Scientist: The target is a ribbon-helix-helix domain-containing protein from an Alphaproteobacteria bacterium: MSKLRNRVISIYERKTSMRLATEEWTAFDDICKREQLKRKKLLELIEDHKAPNFGLTCYVRLFTIAYMHKLAKTAGLCKCANNDNKDVYRTFHEIS

The starting binder is this antibody Fv, with each chain numbered sequentially: VH: EVQLQQSGAELVRPGASVKLSCKASGYSIYFIRIHWVKQTPVHGLEWIGAIHLLVGIAVYNQKFKGKATLTADISSTTAYMELRSLTSEDSAVYFCISMLQLGGGDYWGQGTTLTVSS VL: DIVMTQSPSSLAVSAGEKVTLSCKSSQSLLNSKYKKYYLAWYQQKPGLSPTLLIYWASTRASGVPDRFTGSGSGTDFTLTITSVQAEDLAVYYCKQYLNGITFGGGTKLEIK

Co-folded model of the target and the binder:
Amino acid sequence: MSKLRNRVISIYERKTSMRLATEEWTAFDDICKREQLKRKKLLELIEDHKAPNFGLTCYVRLFTIAYMHKLAKTAGLCKCANNDNKDVYRTFHEIS
Amino acid sequence: EVQLQQSGAELVRPGASVKLSCKASGYSIYFIRIHWVKQTPVHGLEWIGAIHLLVGIAVYNQKFKGKATLTADISSTTAYMELRSLTSEDSAVYFCISMLQLGGGDYWGQGTTLTVSS
Amino acid sequence: DIVMTQSPSSLAVSAGEKVTLSCKSSQSLLNSKYKKYYLAWYQQKPGLSPTLLIYWASTRASGVPDRFTGSGSGTDFTLTITSVQAEDLAVYYCKQYLNGITFGGGTKLEIK
Repeated sequence: MSKLRNRVISIYERKTSMRLATEEWTAFDDICKREQLKRKKLLELIEDHKAPNFGLTCYVRLFTIAYMHKLAKTAGLCKCANNDNKDVYRTFHEIS
Repeated sequence: EVQLQQSGAELVRPGASVKLSCKASGYSIYFIRIHWVKQTPVHGLEWIGAIHLLVGIAVYNQKFKGKATLTADISSTTAYMELRSLTSEDSAVYFCISMLQLGGGDYWGQGTTLTVSS
Repeated sequence: DIVMTQSPSSLAVSAGEKVTLSCKSSQSLLNSKYKKYYLAWYQQKPGLSPTLLIYWASTRASGVPDRFTGSGSGTDFTLTITSVQAEDLAVYYCKQYLNGITFGGGTKLEIK
């Protein structure tokens, strides 16, 4: 099972604590690398543009999933090309 | 350094629908939320709602629920606003905007003039 | 819903004069998390899109001349232009962004 990892992050002039699974942090950090942004700066951009009825941690998860989904679609993932559950099983194993 | 390019002026008849577009370009466009604002001489600037370009979650001013529908297409980096059941009260200039809540930066589109007339 | 009221609706002044524009909200605009007033001022010159002047009630946006000063707290906010220039001909709007977004009705500034 992936462990939740707490990180204290300064957003503008306030420290904020966030708990994400290791795989979530890895995906978020990968986005930072692809966008050439520091983690602090990416979180500030997310905070600046999040819907007001969402907490920051929830919105970071939504953003990370949406970003990775966009990448998977542009990488040409096609269900027709692989019609078995190998990718699903491997993915579940990797996050366990 | 976000740039917002809006679609051109529209002349439409009452009862029809129209779909306005706002294309985003520049750095970090996957992080922005696009706001929509209506401007008329009578009411000034009125906020319609906002949609996150990547995430696709929309938030609406209650006044414009049922009138406006916000969508986004991340592959074209374009936000859309559809206005339905048009009346003369919908005649306005419509702006799309990337607003920062915590930092000091706004990027406004050039505006789209909508004229609803018989 | 937060109501925003601007005054005056219009005024005309000579170049070099000081002007003070008022914006009042129906409830406090203090954000409890960041301890900032979520009040902004915009300038819209004729035929152009609005541009941001002031955010957090008193912080000048980048590139905004020193003659523009935002002040106020709670529900009462002020934009001051200390030496009005011909290029300041515009409509000035305040905006709250604490809960939803609401613009004031605007103040039209003319230069004699």

Where do they meet?

Colleague: At a largely helical target surface, with hydrophobic residues such as Leu42, Leu45 and Phe63 beside a polar stretch of Glu47, Asp48 and His49. Heavy loops cover most of it, while the light chain reaches Arg14 and Glu47. All structures and binding effects here are computed, not measured. I mark binder residues heavy or light; the rest are the target's.

Scientist: The best design so far is always the reference. What is the verdict on heavy H52Y: tighter, looser or the same?

Colleague: Tighter, by prediction, so this candidate becomes the reference. Heavy His52 lies against His49 and Tyr59. The tyrosine keeps His49 and trades Tyr59 for Lys50, Ala51 and Pro52, so its larger ring probably covers that loop better. The binder also shifts, moving heavy Phe31 off Glu35 and Leu37 and onto Ile46.

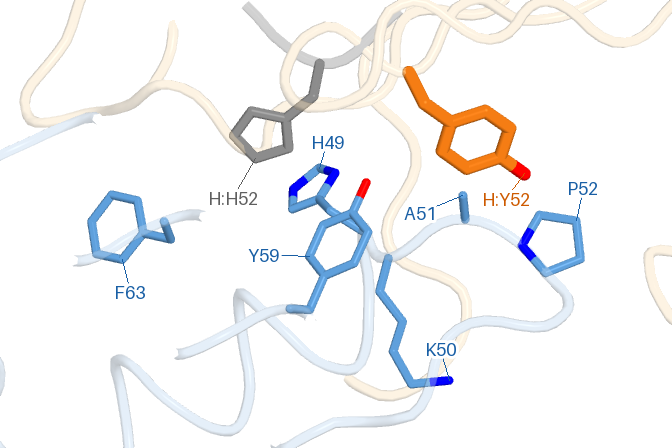
Heavy H52Y near target His49 to Pro52, Tyr59 and Phe63, with the old side chain gray, the new one orange and target residues blue. The close-ups each come from a single predicted structure, whose polar contacts are dashed; the description keeps to bonds found in a majority of the models.

Scientist: Is heavy L100D likely to make the binder stickier?

Colleague: No, likely less sticky. Heavy Leu100 rests on His49, whereas aspartate only grazes His49 and Leu45, and heavy Leu102 loses its backbone hydrogen bond to Asp48. A negative charge is plausibly unwelcome near this acidic stretch.

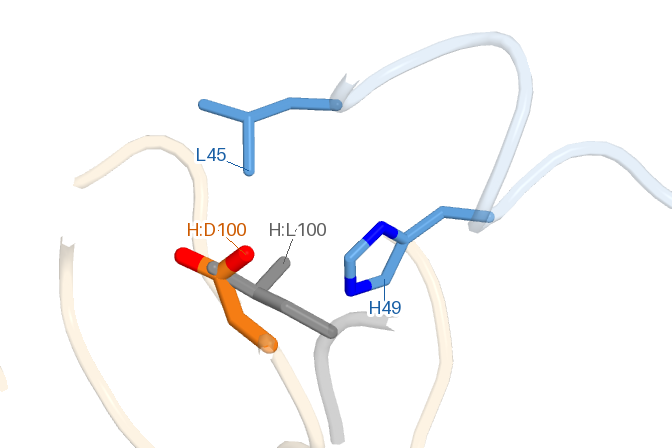
Heavy L100D beside target Leu45 and His49, with the old binder overlaid on the new pose.

Scientist: Is binding impaired by heavy Y27F?

Colleague: Yes, the prediction has it severely impaired. Heavy Tyr27 only brushes Glu35, and phenylalanine makes no lasting contact. Elsewhere, heavy Phe31 loses Ile46 and His49, and heavy Ser75 loses a backbone hydrogen bond to Lys70. The hydroxyl may help position the first heavy loop, since its own contacts cannot explain so large a drop.

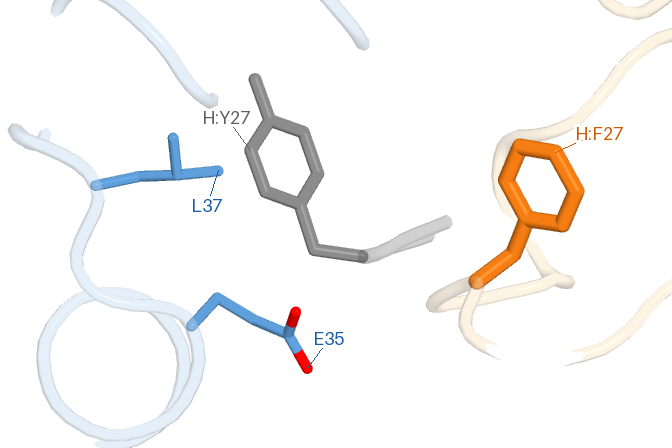
Heavy Y27F with target Glu35 and Leu37.

Scientist: Does the candidate with heavy F31Y and R33K bind more tightly than the reference?

Colleague: No, less tightly, as modelled. Heavy Phe31 nestles among Leu42, Leu45, Ile46, His49, Tyr59 and Phe63, but tyrosine holds none of them, perhaps because a hydroxyl suits this greasy pocket poorly. Heavy Lys33 still touches His49 but lacks the arginine's hydrogen bonds and its salt bridge to Asp48. Either edit could be responsible.

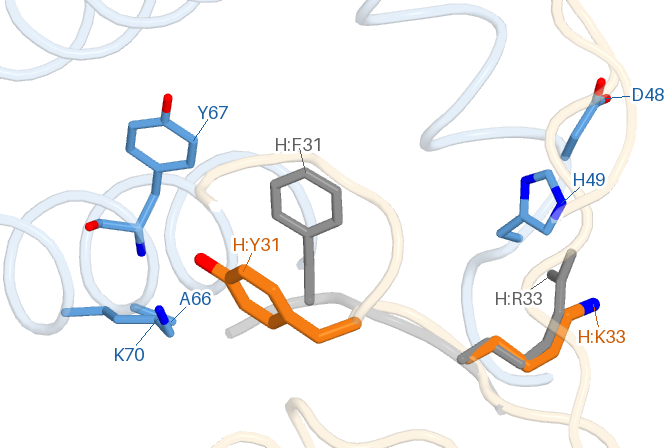
Heavy F31Y and R33K with target Asp48, His49, Ala66, Tyr67 and Lys70, the old binder overlaid on the new pose.

Scientist: Do heavy S28F and Q101R together weaken or strengthen the association?

Colleague: Neither, by prediction, so the reference stands. Heavy Ser28 hardly reaches Glu35, while phenylalanine lies against Phe63, Ala66, Tyr67 and Lys70. However, heavy Tyr30 gives up the last three, which looks like one ring replacing another. Heavy Arg101 keeps the glutamine's backbone hydrogen bond to Asp48.

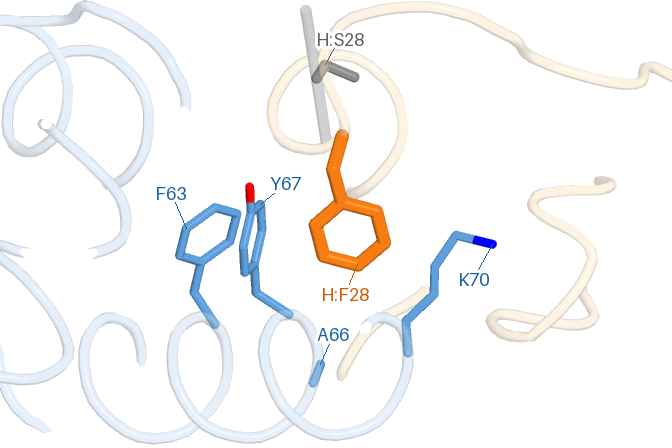
Heavy S28F with target Phe63, Ala66, Tyr67 and Lys70.

Scientist: And heavy L102F: tighter, looser or the same?

Colleague: Looser, in the model. Heavy Leu102 fits against Tyr12, Glu47 and Asp48, with a backbone hydrogen bond to Asp48. Phenylalanine still touches Tyr12 and Asp48 but loses Glu47 and that bond. The ring may be too bulky to let the backbone settle.

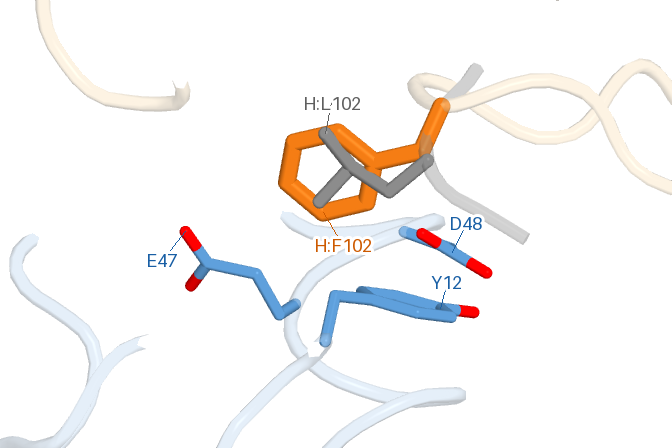
Heavy L102F among target Tyr12, Glu47 and Asp48.

Scientist: Should light K33L make the binder stickier?

Colleague: No, binding is likely unchanged, and the lysine stays. Light Lys33 leans on Arg14 and forms a salt bridge with Glu47; leucine keeps only the Arg14 contact. The bridge may be worth little, or removing a positive charge beside Arg14 may offset its loss.

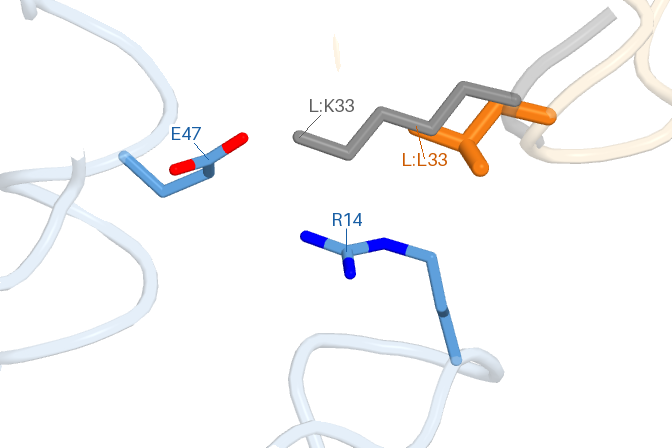
Light K33L with target Arg14 and Glu47.

Scientist: Do heavy Y30Q and R33S together impair binding?

Colleague: Not at all; predicted binding is enhanced, and both edits enter the reference. Heavy Tyr30 spans Phe63, Ala66, Tyr67 and Lys70, whereas glutamine touches only Tyr67. Heavy Ser33 gives up the arginine's bonds to Asp48 but hydrogen-bonds to His49 through both backbone and side chain. Smaller residues may seat the loop more comfortably, though neither edit can be credited alone.

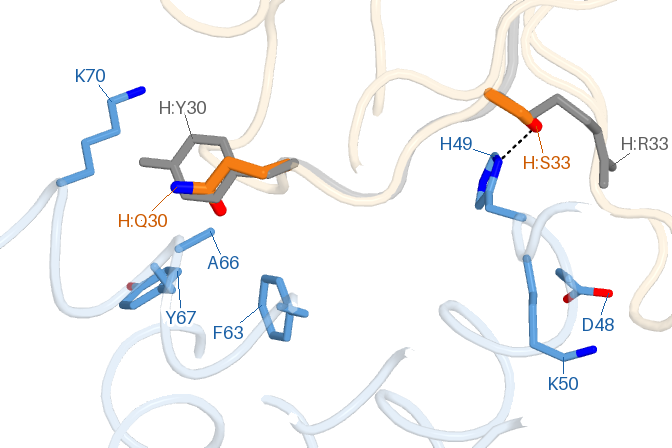
Heavy Y30Q and R33S with target Asp48, His49, Lys50, Phe63, Ala66, Tyr67 and Lys70.

Scientist: With those in place, does heavy S28F alone bind more tightly than the reference?

Colleague: No, about as tightly, the model says, so serine remains. Heavy Ser28 skims Glu35, Tyr67 and Lys70. Phenylalanine settles on Tyr67, but heavy Gln30 loses that contact. Again, these two positions seem to compete for one surface.

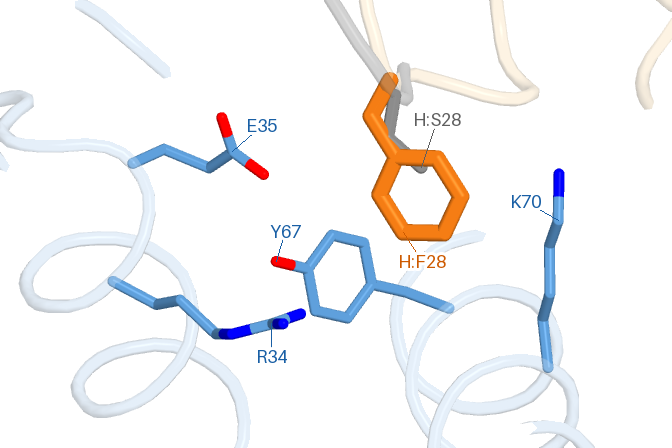
Heavy S28F with target Arg34, Glu35, Tyr67 and Lys70.

Scientist: Does combining heavy L100W and L102P weaken or strengthen the association?

Colleague: It is predicted to weaken it. Tryptophan leaves the leucine's place on Asp48 and His49 for Leu45. Proline keeps Tyr12 but loses Glu47 and Asp48, including the backbone hydrogen bond, which proline has no amide hydrogen to donate. The binder shifts too, and heavy Phe31 slips off Leu42. The two edits' effects cannot be separated.

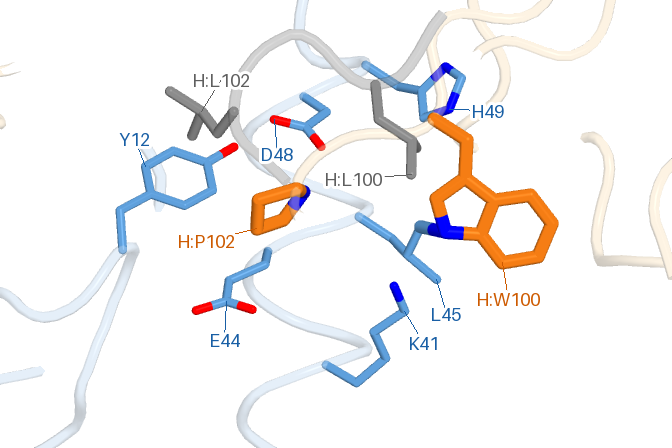
Heavy L100W and L102P with target Tyr12, Lys41, Glu44, Leu45, Asp48 and His49, the old binder overlaid on the new pose.

Scientist: What is the verdict on heavy S98N with G103T?

Colleague: About the same predicted binding, so neither is kept. Heavy position 98 only grazes His49 either way. Heavy Gly103 makes backbone hydrogen bonds to Tyr12 and Asp48; threonine rests against Tyr12 instead and adds a side-chain bond to Asp48. Meanwhile heavy Ser33 loses its bonds to His49, so gains and losses may cancel.

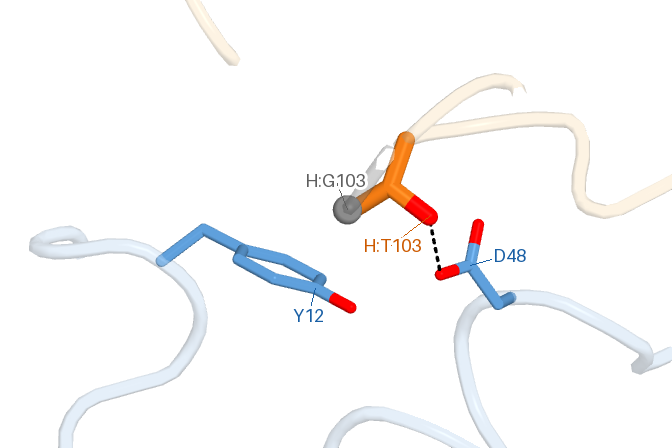
Heavy G103T with target Tyr12 and Asp48.

Scientist: Is light Y38F likely to make the binder stickier?

Colleague: Yes, likely stickier, and it joins the reference. Neither residue has a stable contact with the target, so the effect is presumably indirect. Across the interface, heavy Ser28 gains a hydrogen bond to Glu35, heavy Gln30 reaches Ala66, and heavy Gln101 pairs its backbone with that of Asp48. How the missing hydroxyl brings this about is unclear.

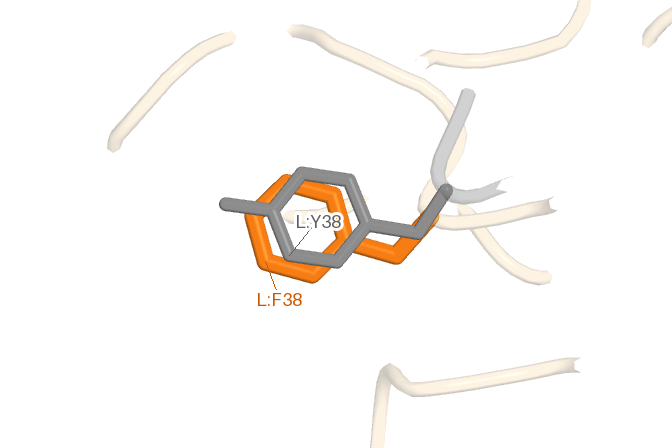
Light Y38F, with no target residue close enough to draw.

Scientist: Does light G100L impair binding?

Colleague: No, it is preserved in the prediction, and the reference keeps glycine. Neither residue engages the target from this spot in the third light loop, so the added bulk apparently has nothing to grip.

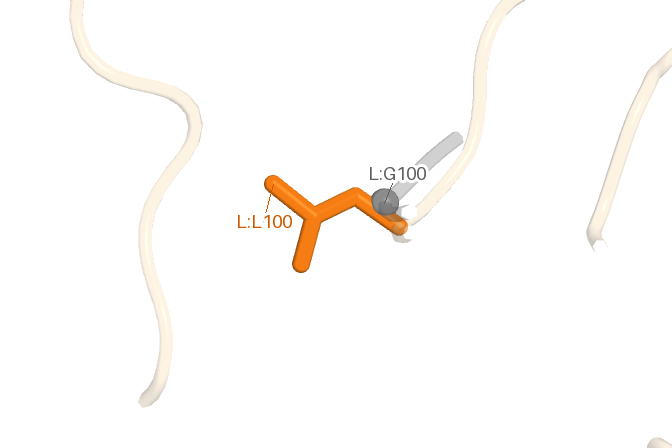
Light G100L, with no target residue near enough to show.

Scientist: Does the candidate with heavy L54I and G103S bind more tightly than the reference?

Colleague: No, less tightly, as computed. Isoleucine meets the same Tyr59, Leu62 and Phe63 as heavy Leu54. Serine keeps the glycine's backbone bond to Asp48 and adds hydrogen bonds to Tyr12 and Asp48. These contacts do not explain the decline, and neither edit is tested alone.

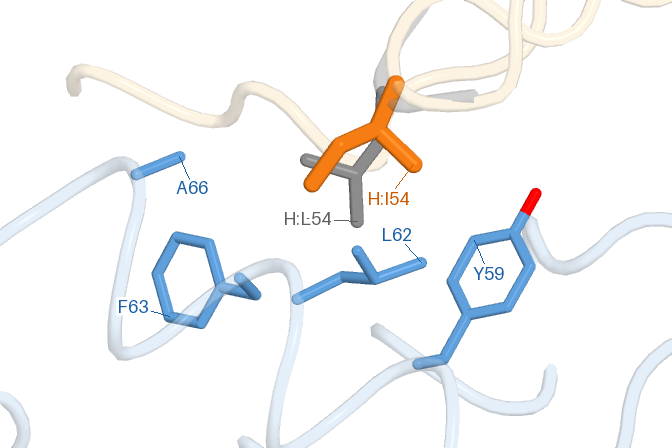
Heavy L54I with target Tyr59, Leu62, Phe63 and Ala66.

Scientist: Does heavy I32L weaken or strengthen the association?

Colleague: Neither, in the model, so isoleucine stays. Both side chains only brush His49. Heavy Gln30 loses its contact with Ala66 and its hydrogen bond to the Tyr67 backbone, with no evident cost.

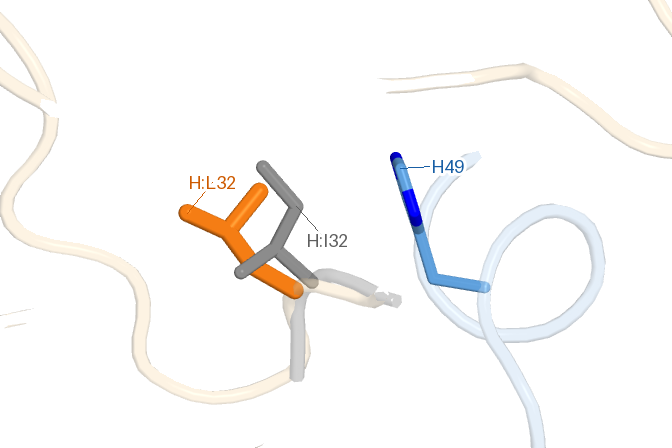
Heavy I32L beside target His49.

Scientist: Which design comes out best overall?

Colleague: The one carrying heavy H52Y, Y30Q and R33S with light Y38F. It is predicted to bind far better than the start, with a confidently modelled interface: VH: EVQLQQSGAELVRPGASVKLSCKASGYSIQFISIHWVKQTPVHGLEWIGAIYLLVGIAVYNQKFKGKATLTADISSTTAYMELRSLTSEDSAVYFCISMLQLGGGDYWGQGTTLTVSS VL: DIVMTQSPSSLAVSAGEKVTLSCKSSQSLLNSKYKKYFLAWYQQKPGLSPTLLIYWASTRASGVPDRFTGSGSGTDFTLTITSVQAEDLAVYYCKQYLNGITFGGGTKLEIK

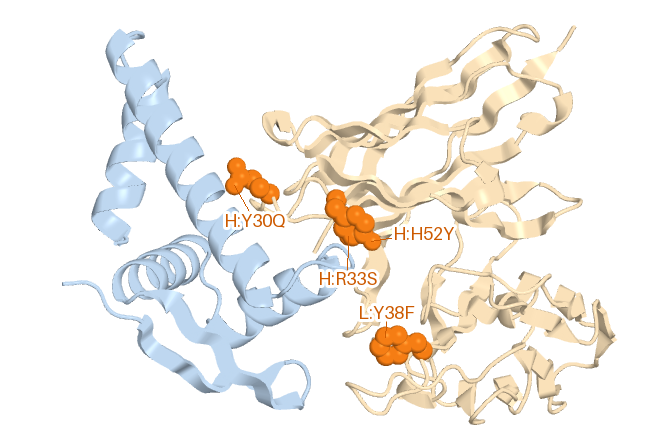
The final complex, target pale blue and binder pale orange, with side chains that differ from the start as orange spheres.

Scientist: What does this target want from a binder?

Colleague: The predictions favor nonpolar side chains on its hydrophobic face: heavy Phe31 in the pocket around Leu45, Ile46 and Phe63, and heavy Leu54 against Tyr59, Leu62 and Phe63. They favor tyrosine at heavy 52 along the Lys50 to Pro52 loop, and the smaller polar pair of heavy Gln30 and Ser33, with the serine bonding to His49. Leucines suit heavy 100 and 102, while the backbone of heavy 101 to 103 hydrogen-bonds to Asp48.

At or beyond the edge of the interface, they favor tyrosine at heavy 27 and phenylalanine at light 38. A ring at heavy 28 brings no net gain, and the light Lys33 salt bridge appears dispensable. They argue against aspartate at heavy 100, phenylalanine at heavy 102 and, above all, removing the hydroxyl of heavy Tyr27.